# Fitting a nanobody to the pseudopilin PulG

This site on PulG, a type II secretory pathway pseudopilin from Burkholderiales, posed a problem of mixed chemistry. One helix placed charged side chains beside small alanines and a serine, while nearby loops offered prolines and a histidine. A binder had to cover the nonpolar surfaces while replacing the water it stripped from the polar ones.

Target sequence: MLLWWVALSGLMLAALAQSWVLDARRAREAELVWRGEQFRQAIEAYASVPVGEGQSHLPRRLEDLLEDRRSGELQRHLKRIWPDPMTGRTEWGLVREGDGITGVHSLSTARSLNAPEGVLRYEQWTFVLGQPQALRP

Starting nanobody: QVQLQESGGGLVQAGGSLRLSCAGSGRLSDFFAVAWFRQAPGKEREFVSSISRRFGITVYRDSVKGRFTIARDNAANAVYLQMNSLKPEDTAVYYCAALDLYSNRYYWGQGTQVTVSS

The predicted pose of the binder on its target:
Amino acid sequence: MLLWWVALSGLMLAALAQSWVLDARRAREAELVWRGEQFRQAIEAYASVPVGEGQSHLPRRLEDLLEDRRSGELQRHLKRIWPDPMTGRTEWGLVREGDGITGVHSLSTARSLNAPEGVLRYEQWTFVLGQPQALRP
Amino acid sequence: QVQLQESGGGLVQAGGSLRLSCAGSGRLSDFFAVAWFRQAPGKEREFVSSISRRFGITVYRDSVKGRFTIARDNAANAVYLQMNSLKPEDTAVYYCAALDLYSNRYYWGQGTQVTVSS
Repeated sequence: MLLWWVALSGLMLAALAQSWVLDARRAREAELVWRGEQFRQAIEAYASVPVGEGQSHLPRRLEDLLEDRRSGELQRHLKRIWPDPMTGRTEWGLVREGDGITGVHSLSTARSLNAPEGVLRYEQWTFVLGQPQALRP
Repeated sequence: QVQLQESGGGLVQAGGSLRLSCAGSGRLSDFFAVAWFRQAPGKEREFVSSISRRFGITVYRDSVKGRFTIARDNAANAVYLQMNSLKPEDTAVYYCAALDLYSNRYYWGQGTQVTVSS
């Protein structure tokens, strides 16, 4: 029956389209995790480099991760400022302690797919310099 | 008070290897990072390498990259600096230091002499 073939084809196209949308979001989400981790590792490296009296161990801007001269020679903790894959923009949400950056998060308010428990939107998914267990008595 | 003790220094011919150890009276894993510095006679103390606590992120001075390796052994409560392909310009007193990020302080060791003969 020709009508059955048309109906079946329509269902298959709809299923493929939904699969494509989910795959694209999963891919962007995986990229978010990778880029977020690059920032977190760079912040950790920056903070581990010794500084003189009165200098901060934490970066004040993400660009400080690209060129760090505090040790007396150039250190590059991050290769580039990766754009936020969820927004397409280079601006990130910043997690701070005082004037220092401890982490980043996406500025997207879209709902997450496979984020950790308690993370409903991408803006809540933070990539933070790990809080040491020493903060808890 | 955390006390740091370096060991493993000595005299070695150019091209040789040494492994420095930094041990602490307290747990080194409680510090944000441990770093190695060196000071040659008449020169300012300079950064050599660091390793962070949580993920072991390493940073090296450019002149020692590929020759020196910093590593942490939490079971032994020690941080090591493996120095290979040593050059006469590596001659210095080597210090380890532990960074407490929250107090923004370094706790320094006494230093160990490394001498590389040509």

Every binding verdict here came from a computed assessment of a predicted structure, not from measurement. Residues are numbered sequentially along each chain, not by an antibody scheme. Each mutant was made from the best design so far, and every swap was in the nanobody.

## CDR3 and the contact with target Ser48

The first mutant, p.Leu99Asp/p.Tyr106Phe, changed two CDR3 residues that lay against target His57, with Tyr106 also touching target Pro50. Predicted binding was far weaker than for the starting design. No reliable complex emerged, so new contacts could not be read. Burying a carboxylate in place of leucine may have been costly, although the lost tyrosine hydroxyl could also have mattered.

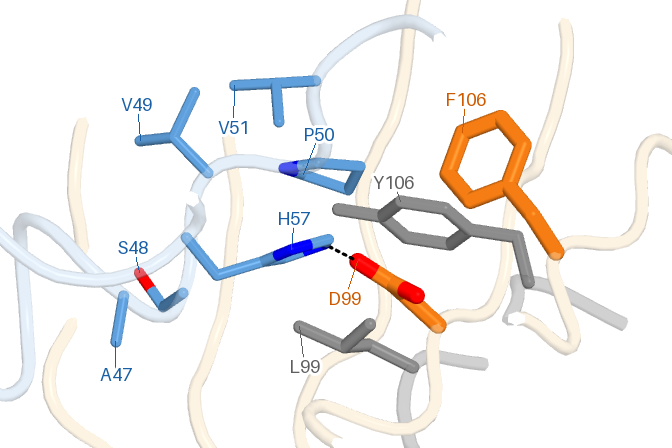
The p.Leu99Asp/p.Tyr106Phe swaps near target Pro50 and His57, with old side chains gray, new ones orange and target residues blue. Throughout, dashed lines are the polar contacts of just the one model drawn; the discussion ignores those that don't recur across predictions.

In p.Ser50Gln/p.Tyr106Phe, the same swap beside target Pro50 and His57 accompanied one in CDR2, where Ser50 hydrogen-bonded to the side chain and backbone of target Ser48. The pair was expected to reduce affinity sharply. The nanobody could not be placed with confidence. Glutamine was perhaps too long for such a close contact, but Phe106 remained a suspect too.

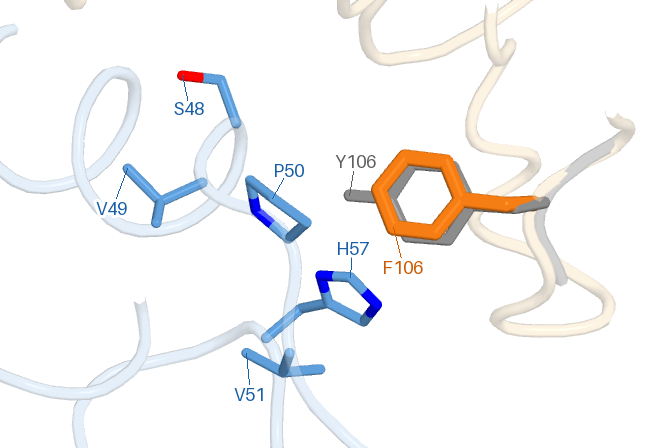
The p.Tyr106Phe swap, overlaid on the earlier pose, beside target Pro50 and His57.

The mutant p.Ser50Leu/p.Tyr102Asn replaced the hydroxyl bonded to target Ser48 and a CDR3 ring resting on target Pro132. Again predicted binding was much weaker, without a dependable pose. Leucine adds bulk and has no side-chain hydrogen bond to offer, which plausibly made it a poor neighbour for the target serine.

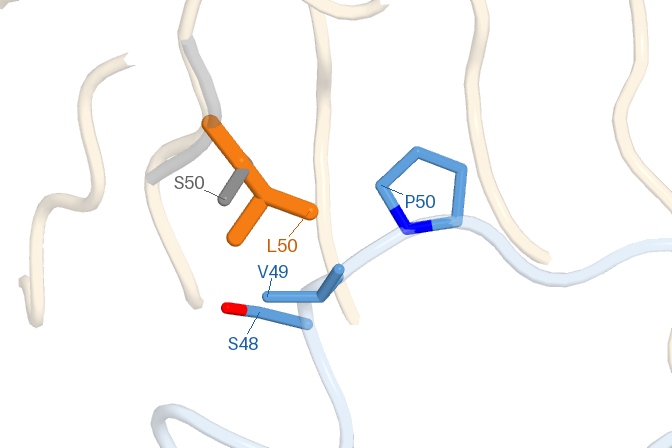
The p.Ser50Leu swap, superposed on the earlier pose, with target Ser48, Val49 and Pro50.

## CDR2 and target Glu44

Next came p.Arg53Pro/p.Phe55Gln. Binder Arg53 had touched target Pro132, while Phe55 leaned on target Arg40 and hydrogen-bonded through its backbone to target Glu44. These swaps were expected to reduce affinity greatly. The model settled on no clear arrangement, possibly because proline, which restricts the backbone and lacks an amide hydrogen, distorted CDR2.

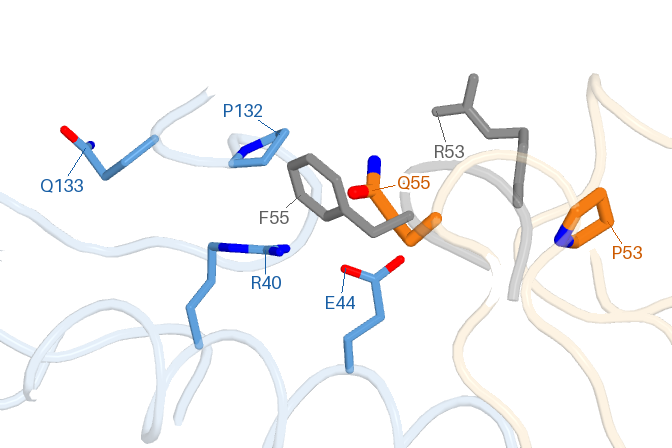
The p.Arg53Pro/p.Phe55Gln swaps with target Arg40, Glu44 and Pro132.

With p.Ser52Thr/p.Phe55Asn, the ring against target Arg40 became a short amide, and Ser52, which touched and hydrogen-bonded to target Glu44, gained a methyl group. Predicted binding was far stronger, and this became the best design so far, with both swaps carried forward.

Thr52 kept the serine's contacts, and Asn55 now lay against Glu44 and hydrogen-bonded to it. The contact from position 55 to Arg40 disappeared, as did the bond from binder Ser50 to the backbone of target Ser48. Compact donors around the carboxylate probably outweighed those losses, since a glutamate shielded from water needs replacement partners. Neither swap was tested alone, so the credit belonged to the pair.

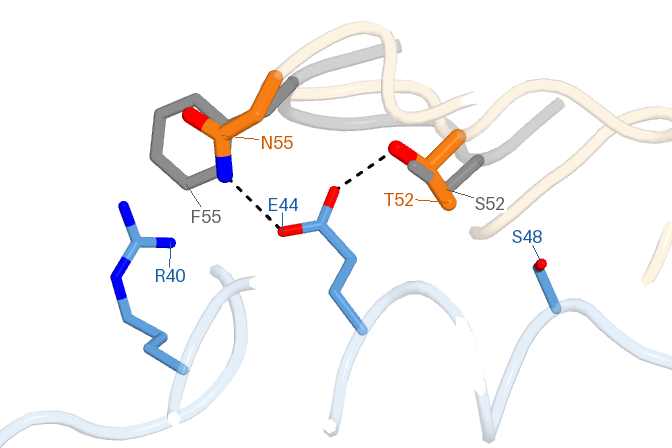
The p.Ser52Thr/p.Phe55Asn swaps with target Arg40, Glu44 and Ser48.

## The helix face and the loop around target Gly130

The mutant p.Phe32Tyr/p.Val59Trp enlarged two residues: Phe32 in CDR1, which covered target Glu44, Ala47 and Ser48, and Val59 in CDR2, which nestled among target Ala45, Val49 and His77. A large reduction in affinity was expected. No trustworthy pose resulted. Tryptophan may have overfilled the valine's space, or the added hydroxyl may have lacked a partner.

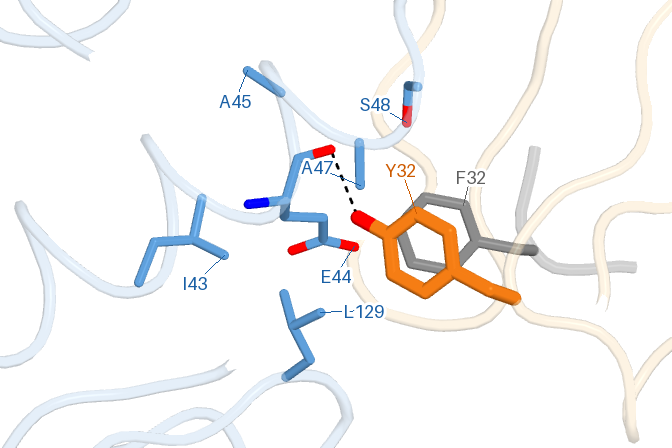
The p.Phe32Tyr swap near target Glu44, Ala47, Ser48 and Leu129.

In p.Ser50Phe/p.Tyr102Thr, the outgoing serine still hydrogen-bonded to target Ser48, whereas the tyrosine by now only grazed target Gln131. Predicted binding came out far weaker, and the placement was uncertain. Given how little the tyrosine touched, crowding by a ring at position 50 seemed the likelier cause.

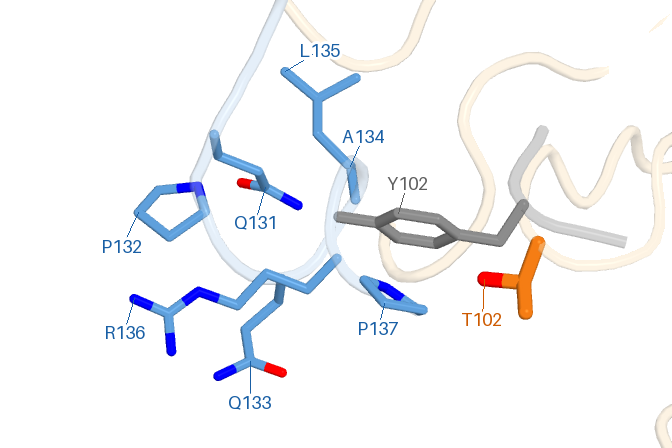
The p.Tyr102Thr swap, overlaid on the earlier pose, alongside target Gln131 through Pro137.

The pair p.Arg54His/p.Tyr102Gln replaced an arginine lying on target Gly130 and the same tyrosine near target Gln131. Predicted binding was essentially unchanged, and neither swap was kept. His54 still met Gly130, Gln102 made no lasting contact, and the salt bridge from binder Arg61 to target Glu73 was lost. Apparently neither original side chain, nor that bridge, was indispensable.

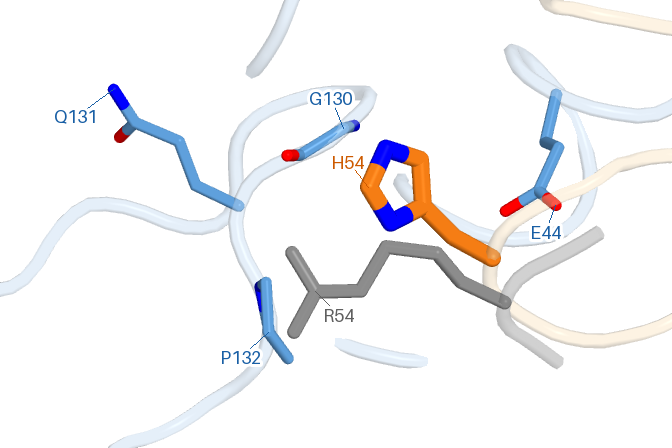
The p.Arg54His swap with target Glu44, Gly130 and Pro132.

Then p.Ser50Lys/p.Arg53His changed the partner of target Ser48 along with an arginine that no longer touched the target consistently. It was expected to reduce affinity severely, and it gave no reliable geometry. A long, charged lysine probably could neither fit nor stay hydrated where serine had sat, though its effect was not isolated.

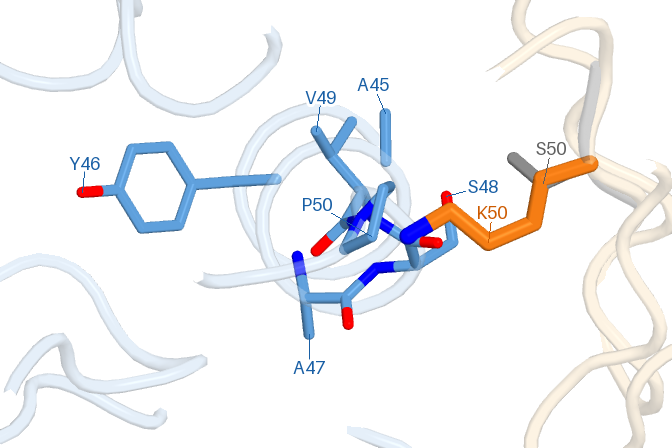
The p.Ser50Lys swap, set on the earlier pose, beside target Ala45 through Pro50.

The swaps p.Phe32Ile/p.Tyr102Pro removed two rings, one covering target Glu44, Ala47 and Ser48 and one brushing target Gln131. Much weaker predicted binding followed, with no convincing complex. Branched isoleucine may have matched the helix less well than a flat ring, and proline may have bent CDR3.

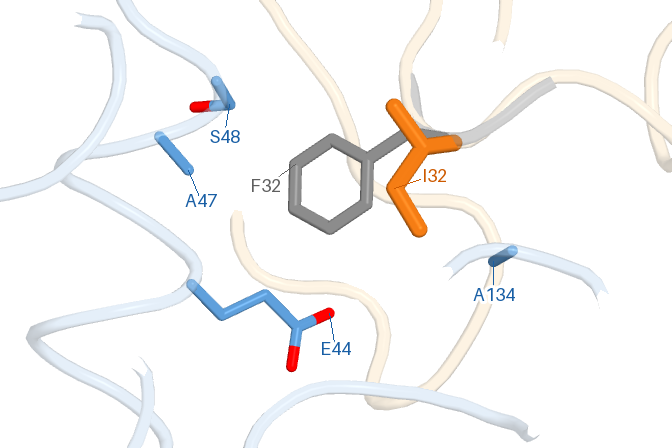
The p.Phe32Ile swap, superposed on the earlier pose, with target Glu44, Ala47 and Ser48.

In p.Thr52Tyr/p.Arg54Gln, the threonine had been hydrogen-bonded to target Glu44 and the arginine had rested on target Gly130. Affinity was expected to fall steeply. The new contacts could not be assigned. Since position 54 had already accepted histidine, suspicion fell mainly on Tyr52, whose hydroxyl extends much farther from the backbone than threonine's.

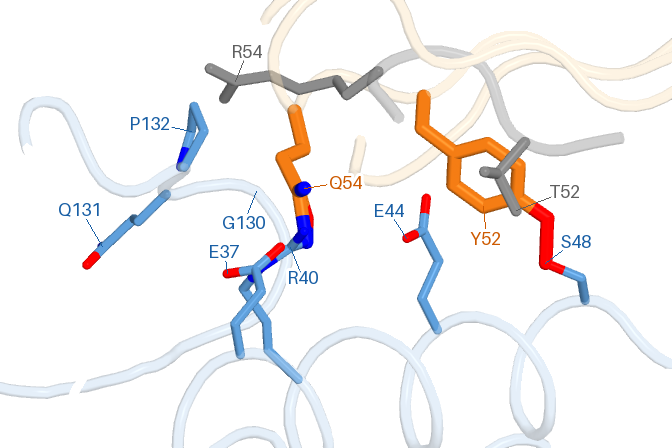
The p.Thr52Tyr/p.Arg54Gln swaps among target Arg40, Glu44, Ser48 and Gly130.

The mutant p.Arg53Met/p.Tyr102Ser exchanged an arginine with no persistent target contact and the tyrosine that skimmed target Gln131. Together the swaps were expected to enhance affinity, and both were carried forward in the new best design so far. Neither Met53 nor Ser102 engaged the target steadily, but binder Asn55 gained a contact with target Pro132. The loops may have settled more comfortably, although the contacts did not clearly explain the gain or show which swap produced it.

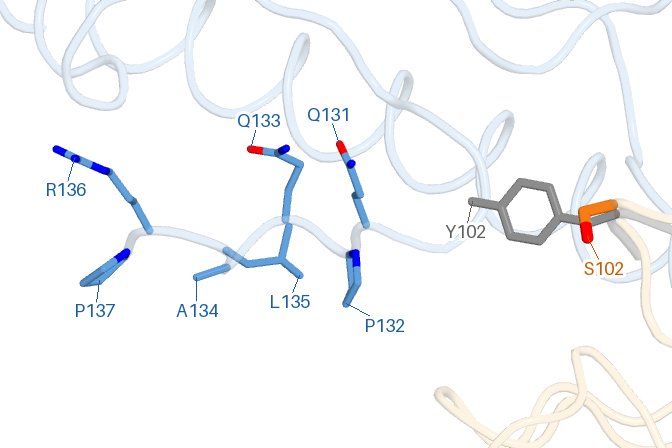
The p.Tyr102Ser swap alongside target Gln131 through Pro137.

## CDR1 and its nonpolar neighbours

In this design, binder Phe32 touched target Leu129 as well as Glu44, Ala47 and Ser48, while binder Arg54 scarcely reached target Gly130. Changing them with p.Phe32Arg/p.Arg54His made predicted binding far weaker and left the pose unresolved. His54 had been tolerated in an earlier mutant, so Arg32 was the likelier culprit. Even with a glutamate nearby, this patch seemed to prefer a ring to a positive charge.

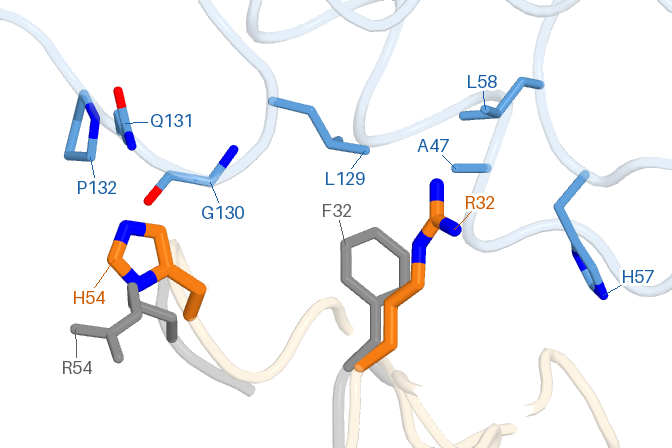
The p.Phe32Arg/p.Arg54His swaps, overlaid on the earlier pose, near target Ala47, Leu129 and Gly130.

The mutant p.Phe32Arg/p.Leu99Thr repeated that swap over the helix and shortened the leucine lying against target His57. This too was expected to reduce affinity greatly. There was no dependable structure to inspect, but both swaps traded nonpolar surface for polar groups, which could have loosened the packing of CDR1 and CDR3 at once.

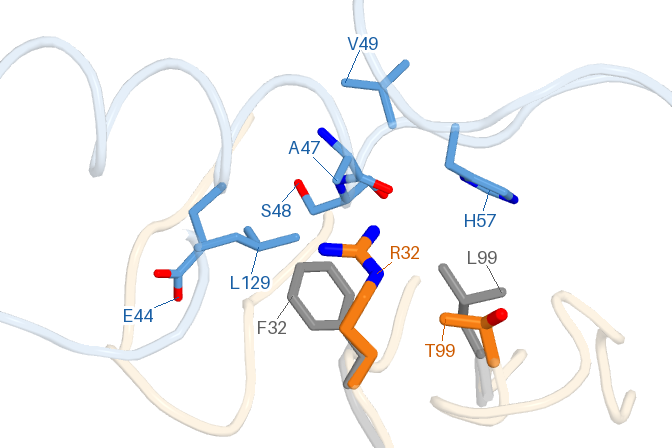
The p.Phe32Arg/p.Leu99Thr swaps, set on the earlier pose, with target Glu44, Ser48, His57 and Leu129.

With p.Phe32Ile/p.Val59Asp, the ring over the helix changed together with the valine contacting target Ala45, Val49, Gln75 and His77. Predicted binding was much weaker, and no binding mode stood out. Aspartate would probably pay heavily to shed water beside the target's alanine and valine, while isoleucine may again have been a poor substitute for the ring.

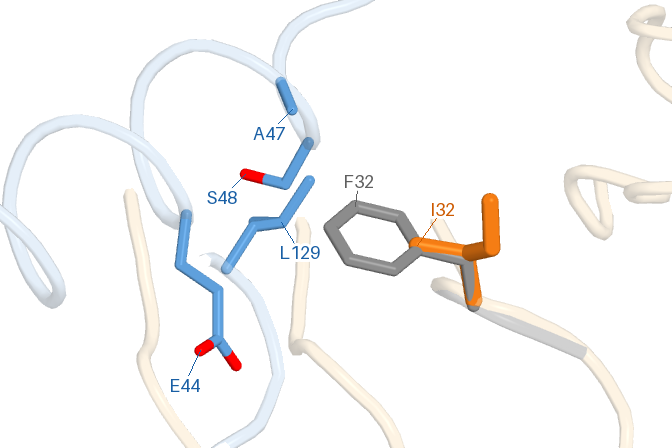
The p.Phe32Ile swap, superposed on the earlier pose, near target Ala47, Ser48 and Leu129.

## CDR2 along the helix

The pair p.Ser50His/p.Ile57Val altered the serine bonded to target Ser48 and trimmed an isoleucine lying across target Gln41, Glu44 and Ala45. The expected loss of affinity was large, and the complex was poorly defined. Histidine can form hydrogen bonds, but like every replacement tried at position 50 it is larger than serine, which suggested a size limit. The valine's share remained unknown.

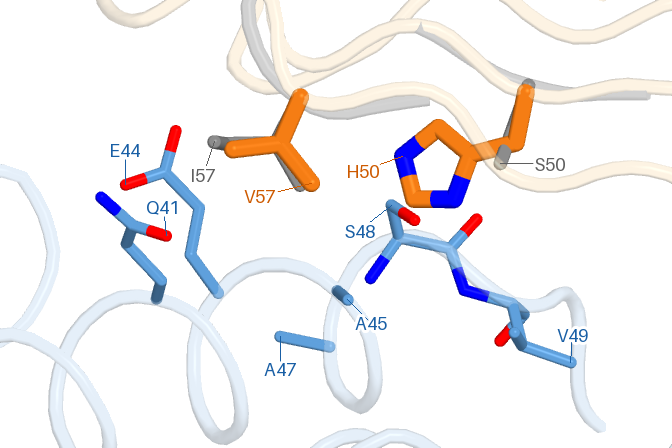
The p.Ser50His/p.Ile57Val swaps, overlaid on the earlier pose, with target Gln41, Glu44, Ala45 and Ser48.

In p.Asn55Tyr/p.Leu99Ser, the asparagine had hydrogen-bonded to target Glu44 and touched target Pro132, and the leucine had leaned on target His57. Predicted binding was far weaker. Tyr55 only brushed target Gly130, and Ser99 found no steady partner. Binder Tyr106 gained a hydrogen bond to the backbone of target Val51, but binder Thr52 lost its bond to target Glu44, Tyr60 its backbone bond to target Gln75, and Ser50 its packing against target Ser48. Such scattered losses suggested that the whole nanobody had shifted, through either swap or both.

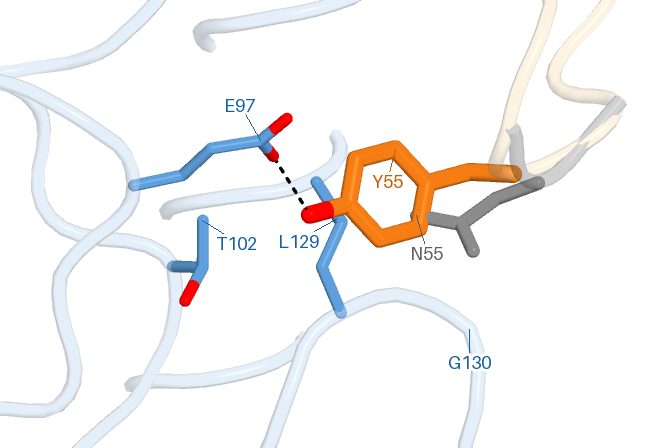
The p.Asn55Tyr swap, with the old binder laid onto the new pose, near target Leu129 and Gly130.

## The whole interface

The best design overall carried p.Ser52Thr/p.Arg53Met/p.Phe55Asn/p.Tyr102Ser. Its predicted binding was far stronger than that of the starting nanobody, though the interface was modelled with only moderate confidence.

Final nanobody: QVQLQESGGGLVQAGGSLRLSCAGSGRLSDFFAVAWFRQAPGKEREFVSSITMRNGITVYRDSVKGRFTIARDNAANAVYLQMNSLKPEDTAVYYCAALDLSSNRYYWGQGTQVTVSS

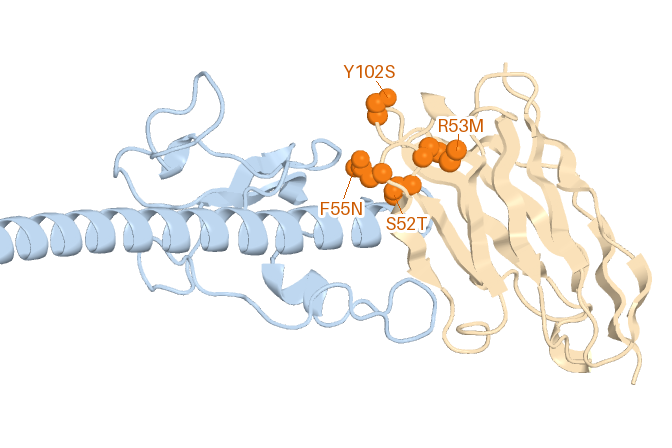
The final complex, with the target pale blue, the binder pale orange and the side chains that differ from the start as orange spheres.

The predictions favored compact hydrogen-bonding side chains facing the helix: binder Thr52 and Asn55 at target Glu44, and binder Ser50 at target Ser48. Around these they favored nonpolar packing, with the ring of binder Phe32 and the aliphatic Ile57 on the helix, Val59 between helix and loops, and Leu99 and Tyr106 against target His57. Because swaps always came in pairs, these preferences for individual positions remained inferences.

Other modelled contacts were never varied. Binder Phe37 and Phe47 covered target Pro50, binder Leu101 and Asn104 met target His57, and framework residues Tyr60 through Asp62 lay along target Glu73 and Gln75. Binder positions 53, 54 and 102, at the edge, looked the most open to change.

The predictions argued against enlarging binder Ser50, replacing Phe32, placing aromatic rings at 52 or 55, putting bulk or charge at 59, making 99 short and polar, or introducing proline at 53 or 102. They favored a binder that met the helix's polar groups with small, neutral partners and kept close-fitting nonpolar side chains around them.